# Fitting a nanobody to a LuxR family regulator

How does a binder grip a surface that mixes charged, polar and greasy groups? Covering hydrocarbon is generally favorable, but covering a polar group displaces its water, and that cost needs repaying with a well-placed partner. The target, a LuxR family transcriptional regulator from Rhodospirillales, poses this problem across a site built from helices and loops.

Target sequence: MHQNAAVAASPSGPVAPPPPPRLTPRERQCLSLLGQGLLNKAIAHELGIARVTVDVHIASARRRLGARTREQALVKALRLDLIEVP

Starting nanobody (VHH): QVQLQESGGGLVQPGGSLRLSCAASGSISSNAVRGWYRQAPGKQRELVAAIQSTGLTVYADSVKGRFTISRDNAKNTVYLQMNSLKPEDTAVYYCTAFEVRTLKAYWGQGTQVTVSS

Modelled complex:
Amino acid sequence: MHQNAAVAASPSGPVAPPPPPRLTPRERQCLSLLGQGLLNKAIAHELGIARVTVDVHIASARRRLGARTREQALVKALRLDLIEVP
Amino acid sequence: QVQLQESGGGLVQPGGSLRLSCAASGSISSNAVRGWYRQAPGKQRELVAAIQSTGLTVYADSVKGRFTISRDNAKNTVYLQMNSLKPEDTAVYYCTAFEVRTLKAYWGQGTQVTVSS
Repeated sequence: MHQNAAVAASPSGPVAPPPPPRLTPRERQCLSLLGQGLLNKAIAHELGIARVTVDVHIASARRRLGARTREQALVKALRLDLIEVP
Repeated sequence: QVQLQESGGGLVQPGGSLRLSCAASGSISSNAVRGWYRQAPGKQRELVAAIQSTGLTVYADSVKGRFTISRDNAKNTVYLQMNSLKPEDTAVYYCTAFEVRTLKAYWGQGTQVTVSS
């Protein structure tokens, strides 16, 4: 018995469902810190990177998650168990 | 095994003050982001304050100017000084730690703060 219909993870056409999004470690760190209420300046300081680099990571995470806002990205990442926030 | 231990909650009249403390076990890095969240009955848990290992702080708008978070890295302890308390500050307060490298979050058991006449 093969339950894994999931597995029908065959690539494209016929269309398989897309795999769940993956986030890089930096994207996960930025979103987790964002979910704790830290602004980009504080996130940049915590990670030792430039503020603009934080913006790039959050924008990339939004694209990977299909999210229109940072807040939607955060909610999606939590629902998909990609990040943990206190 | 308890990783975070809160103390200092209690009953206080409006306008009063309380100071919460949260000691972390040595297994929680002194570089962790530390914070306080609160949850009132029937409401979602919300951030109150957070402090980075470097001392940079973040506060919820509802507590700015009244609450102060601080940390003593040598004791691996954070404090929340709560002044000018209001009934809407009534909640269970949880201290937290977030280790950025491992992406792990830790919670204390919570301490009740009640502001009532």

Numbering runs sequentially along each chain, without an antibody numbering scheme. All structures and outcomes here are computed, and none has been checked by experiment.

In the starting design, the binder's CDR2 loop lies against target residues Leu38, Ala42, His45 and Glu46. CDR3 reaches from the target's Arg28 and Gln29, past Leu33 and Gln36, to Glu84 and Pro86. Each candidate mutates the binder and is compared with the reference, the best design up to that point.

## Candidate 1: p.Leu56Met

What happens when a branched leucine in CDR2 becomes a longer, more flexible methionine?

Result: The predicted effect is positive. Binder Leu56 rests against the target's His45, and Met56 keeps that contact while also reaching Ala42. The unbranched chain probably follows the helix surface better, covering more of it without burying a charge. This candidate becomes the reference.

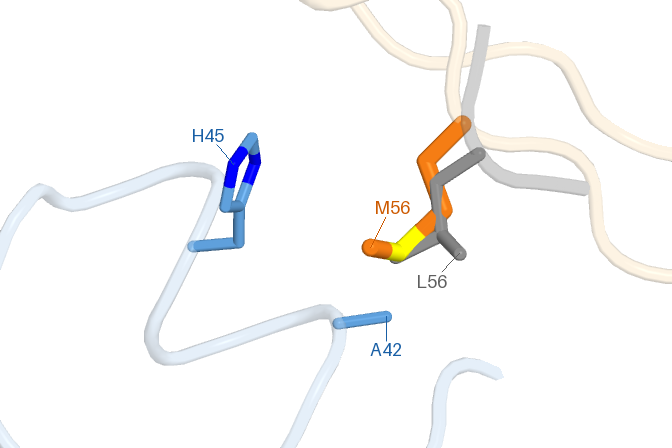
Close-up of p.Leu56Met with target Ala42 and His45, showing the old side chain in gray, the new one in orange and target residues in blue. Only one of the repeated predictions is pictured each time, with dashes for its possible hydrogen bonds; a bond that most other predictions lack is treated as absent in the text.

## Candidate 2: p.Val33Ile

How does CDR1 respond to one extra carbon?

Result: The candidate ranks far lower. Binder Val33 sits against the target's Glu46, whereas the isoleucine version cannot be placed reliably on the target. The two side chains are chemically alike, so a shortage of room is a plausible explanation. Val33 stays.

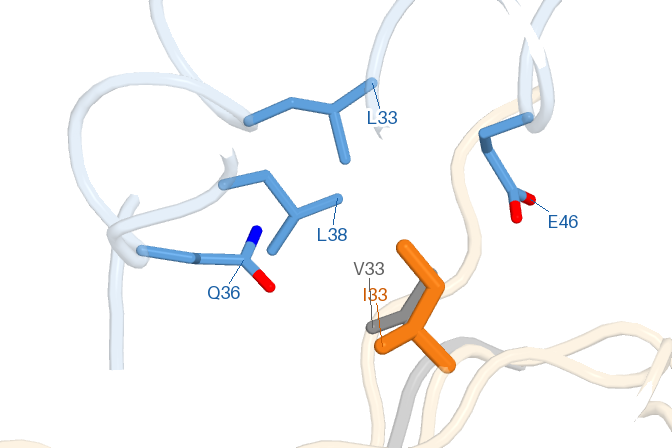
Close-up of p.Val33Ile with target Leu33, Gln36, Leu38 and Glu46.

## Candidate 3: p.Gln52Arg

What does a positive charge do at this CDR2 position?

Result: The predicted effect is strongly negative. Binder Gln52 lies against target Leu38, Ala42 and Glu46, hydrogen bonding to Glu46 and the Ala42 backbone. Arginine could in principle pair with the glutamate, yet no dependable binding arrangement emerges. Its long, charged side chain may fit poorly beside the nonpolar leucine and alanine. The reference is unchanged.

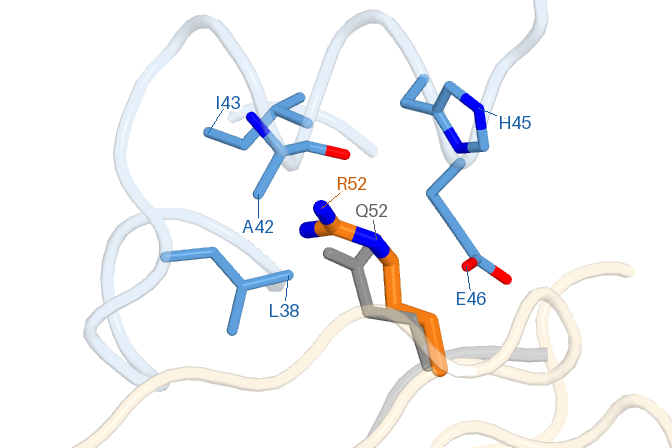
Close-up of p.Gln52Arg, overlaid on the reference pose, with target Leu38, Ala42, Ile43, His45 and Glu46.

## Candidate 4: p.Ser53Tyr and p.Thr54Ser

What follows when one CDR2 residue grows and its neighbor shrinks, both keeping a hydroxyl?

Result: The pair ranks far below the reference and is dropped. Binder Ser53 hydrogen bonds to target Glu46 through both backbone and side chain, while binder Thr54 touches and hydrogen bonds to target His45. With both replaced, the binder's placement becomes uncertain. Tyrosine holds its hydroxyl much farther out than serine, but neither mutation can be blamed individually.

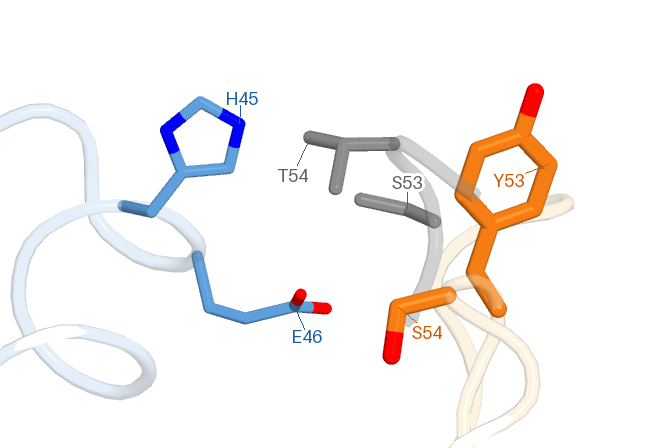
Close-up of p.Ser53Tyr and p.Thr54Ser with target His45 and Glu46.

## Candidate 5: p.Ser53Leu

How does a nonpolar side chain fare at position 53, with nothing else changed?

Result: The ranking falls sharply, and the model offers no trustworthy complex. Leucine lacks the hydroxyl that binder Ser53 presents to target Glu46, and it takes more space. Either difference could matter beside a carboxylate that needs polar partners. Serine is retained.

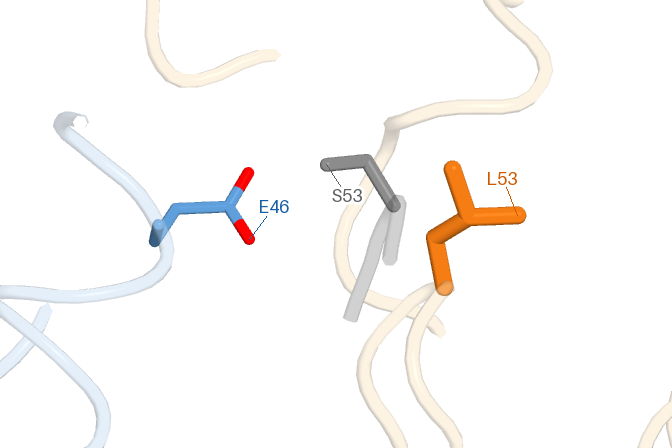
Close-up of p.Ser53Leu with target Glu46.

## Candidate 6: p.Gln52Leu and p.Phe98Ser

What if CDR2 becomes greasier while CDR3 trades an aromatic ring for a hydroxyl?

Result: This candidate ranks higher and becomes the reference. Binder Leu52 still lies against target Leu38, Ala42 and Glu46, although glutamine's hydrogen bonds are gone. Binder Ser98 gives up phenylalanine's packing against target Ser32, Leu33 and Gln36, and hydrogen bonds to Gln36 instead.

Elsewhere, binder Tyr37 now meets target Gln36 and binder Met56 reaches target Lys41, while the backbone of binder Val100 loses its hydrogen bond to target Gln29. These shifts suggest that the interface settles a little differently. Leucine may suit its partly nonpolar surroundings and serine its amide partner, but the credit belongs to the pair.

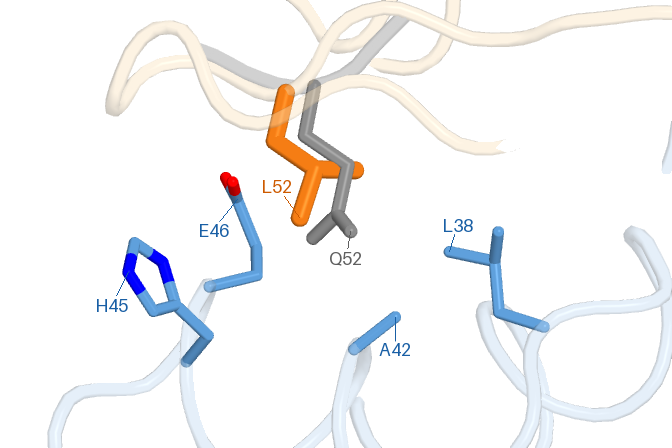
Close-up of p.Gln52Leu with target Leu38, Ala42, His45 and Glu46.

## Candidate 7: p.Ser53Ala and p.Tyr106Thr

What is the effect of trimming one side chain in CDR2 and another in CDR3?

Result: It is strongly negative, and neither mutation is kept. Alanine removes the hydroxyl that binder Ser53 offers target Glu46, while binder Tyr106 only grazes target Pro86 to begin with. The candidate finds no reliable position on the target. The lost hydroxyl is a reasonable suspect, though the tyrosine could matter for the shape of CDR3.

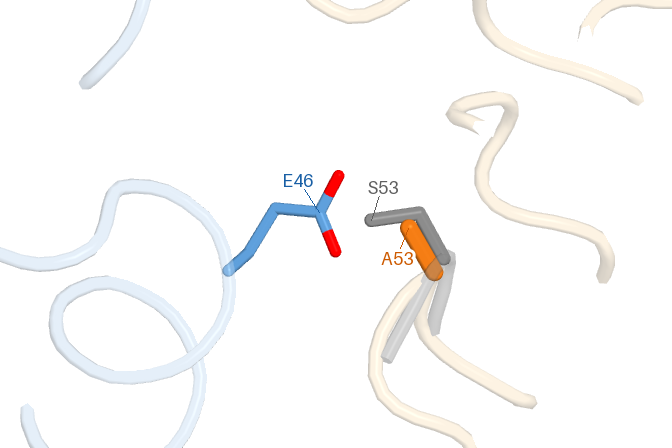
Close-up of p.Ser53Ala, overlaid on the reference pose, with target Glu46.

## Candidate 8: p.Ala105Ile

How does a larger, branched hydrocarbon perform late in CDR3?

Result: The predicted effect is positive. Binder Ala105 touches target Glu84 and Pro86, with a hydrogen bond from its backbone to Glu84. Ile105 preserves all of this and extends to target Gln36 and Val85. It apparently fills space that alanine leaves open, with valine and proline as suitable nonpolar neighbors. The mutation joins the reference.

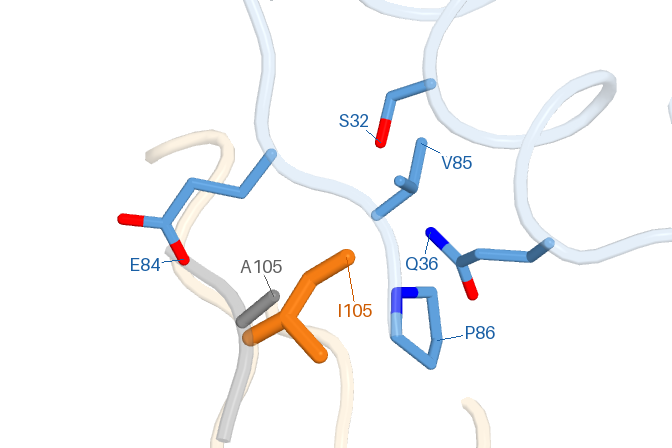
Close-up of p.Ala105Ile with target Ser32, Gln36, Glu84, Val85 and Pro86.

## Candidate 9: p.Thr54Gln

What changes with a longer polar side chain at this CDR2 position?

Result: The predicted effect is essentially neutral. In the current reference, binder Thr54 touches target His45 without a hydrogen bond. Gln54 keeps the contact and adds such a bond, but binder Val100 loses touch with target Glu46. The changes may offset each other, or the new bond may be worth little against competing water. Thr54 remains.

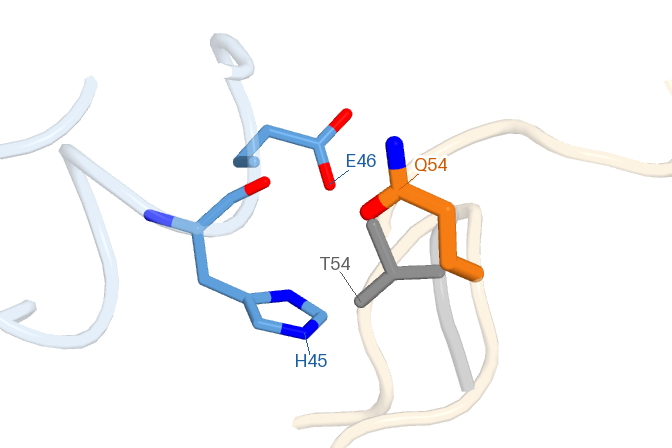
Close-up of p.Thr54Gln with target His45 and Glu46.

## Candidate 10: p.Leu52His

How does a polar ring compare with leucine in CDR2?

Result: It ranks far lower and is discarded. Binder Leu52 at this stage leans on target Ala42 and Glu46, and histidine leaves the complex without a well-defined arrangement. Since glutamine is accommodated here, polarity alone is an unlikely cause. The rigid ring may be the wrong shape for this space.

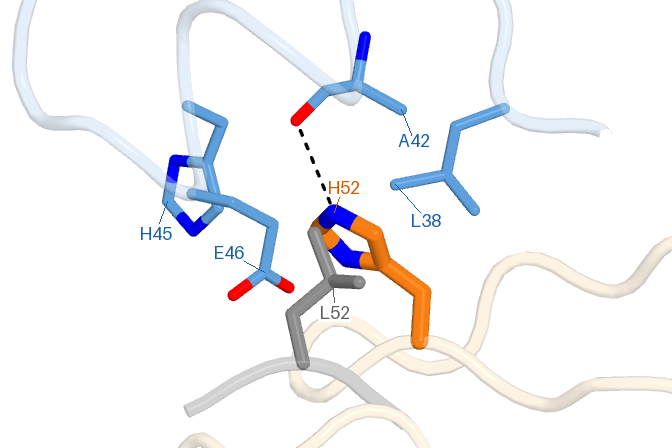
Close-up of p.Leu52His with target Leu38, Ala42, His45 and Glu46.

## Candidate 11: p.Ser53Gln

What happens when an amide takes the place of this serine's hydroxyl?

Result: The candidate drops far below the reference. Glutamine can donate hydrogen bonds, as binder Ser53 does to target Glu46, yet the model cannot position this binder with confidence. Its donor sits farther from the backbone, which suggests that reach matters as well as polarity. Ser53 stays.

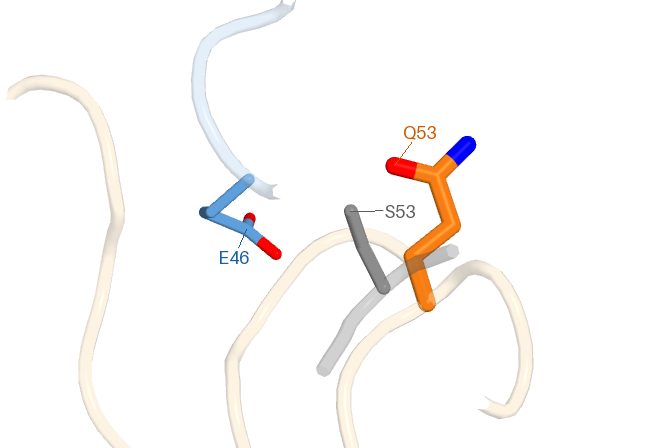
Close-up of p.Ser53Gln, overlaid on the reference pose, with target Glu46.

## Candidate 12: p.Ser53Lys

And how does a positively charged lysine fare at the same position?

Result: The predicted effect is strongly negative. Binder Lys53 keeps the backbone hydrogen bond to target Glu46 and lies against that residue. However, its side chain bonds to the glutamate's backbone, where serine engages the carboxylate, and no salt bridge appears. Losing serine's short link may be costly, though these contacts do not fully explain so large a drop. The reference stands.

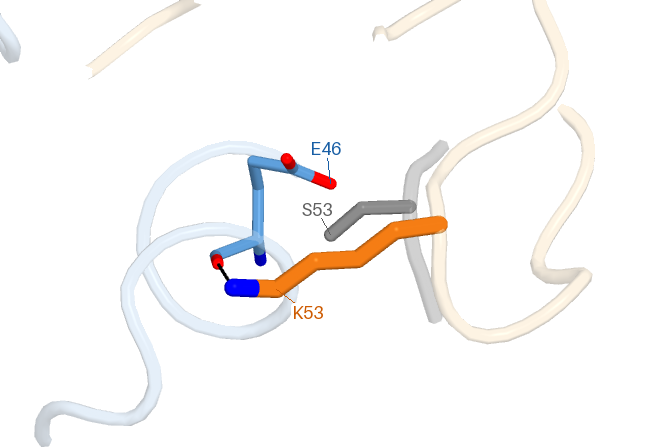
Close-up of p.Ser53Lys with target Glu46.

## Candidate 13: p.Thr54Glu and p.Thr96Ile

What comes of making one threonine acidic and another nonpolar?

Result: Together they rank far lower, so both threonines stay. In the reference, binder Thr54 touches target His45 and binder Thr96 touches target Pro86. The candidate adopts a different pose, in which neither new residue makes lasting contact with the target. Repulsion from target Glu46 or crowding near Pro86 might contribute, but the two cannot be separated.

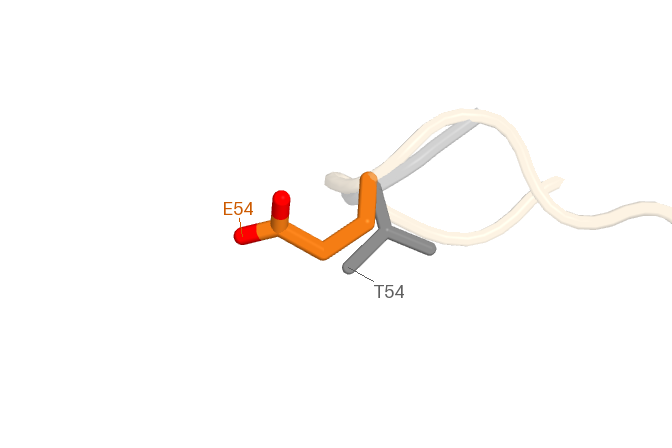
Close-up of p.Thr54Glu, with the reference binder overlaid on the candidate's pose and no target residue near enough to be drawn.

## Candidate 14: p.Leu103Trp and p.Lys104Asp

How does CDR3 take a bulky ring next to a reversed charge?

Result: The predicted effect is large and negative, with no credible placement of the binder. Binder Leu103 rests against target Arg28 and Gln29, and binder Lys104 forms a salt bridge with target Glu84. Aspartate would turn that attraction into repulsion, and tryptophan might crowd the helix. Either could be responsible, and neither is carried forward.

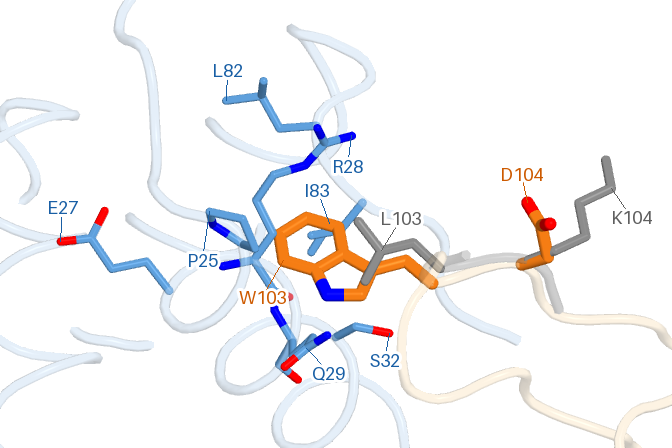
Close-up of p.Leu103Trp and p.Lys104Asp, overlaid on the reference pose, with nearby target residues including Arg28, Gln29, Ser32 and Leu82.

## Candidate 15: p.Ile105Lys

What happens when this CDR3 isoleucine gives way to a long, charged side chain?

Result: The candidate ranks far lower. Binder Ile105 nestles among target Gln36, Glu84, Val85 and Pro86, while the lysine version has no dependable docking position. Despite the nearby glutamate, the side chain probably points into a space better suited to hydrocarbon, where a charge would be poorly hydrated. Isoleucine is kept.

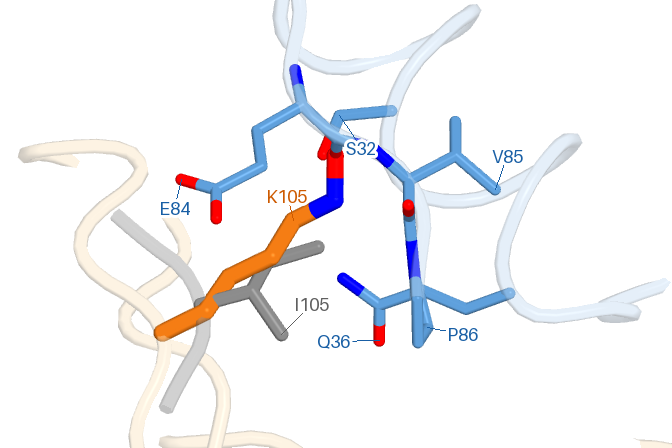
Close-up of p.Ile105Lys with target Ser32, Gln36, Glu84, Val85 and Pro86.

## Candidate 16: p.Ser98Gln

How does lengthening this polar CDR3 residue affect the design?

Result: The effect is strongly negative in the prediction, and Ser98 remains. That binder serine hydrogen bonds to target Gln36; with glutamine, the binding arrangement is left unresolved. Size alone is an incomplete explanation, since earlier designs accommodate phenylalanine. The amide may lack suitable partners in the interface as it now sits.

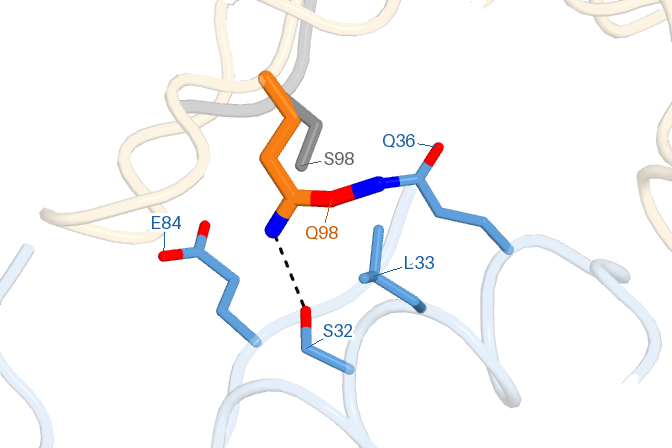
Close-up of p.Ser98Gln with target Ser32, Leu33, Gln36 and Glu84.

## The final design

The best design overall is candidate 8, which carries p.Gln52Leu, p.Leu56Met, p.Phe98Ser and p.Ala105Ile. It ranks far higher than the starting nanobody, and its interface is predicted with confidence.

Final sequence: QVQLQESGGGLVQPGGSLRLSCAASGSISSNAVRGWYRQAPGKQRELVAAILSTGMTVYADSVKGRFTISRDNAKNTVYLQMNSLKPEDTAVYYCTASEVRTLKIYWGQGTQVTVSS

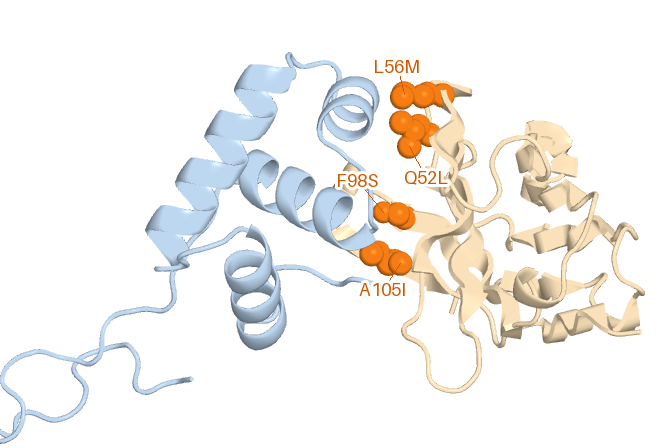
The whole final complex, with the target in pale blue, the binder in pale orange and side chains that differ from the start as orange spheres.

## What this target wants from a binder

Around the target's Glu46, the predictions favor a close fit: binder Val33 and Leu52 for packing, and Ser53 for short-range hydrogen bonds. Every candidate replacing that serine ranks far lower. Nearby, they favor a flexible, nonpolar Met56 across target Lys41, Ala42 and His45, while binder position 54 accepts threonine or glutamine.

In CDR3, they favor hydrophobic Ile105 against target Val85 and Pro86, and a small, polar Ser98 facing target Gln36, adopted together with Leu52. The modelled interface also retains binder Lys104 paired with target Glu84, Val100 and Leu103 along the helix bearing target Gln29, and Tyr37 and Thr96 against target Pro86, although none of these is tested alone.

The predictions disfavor isoleucine at binder position 33, arginine or histidine at 52, and glutamine at 98. They also disfavor adding a positive charge at 52, 53 or 105 merely because a target glutamate is close. Overall, they favor extending nonpolar contact where there is room while keeping the short polar links intact.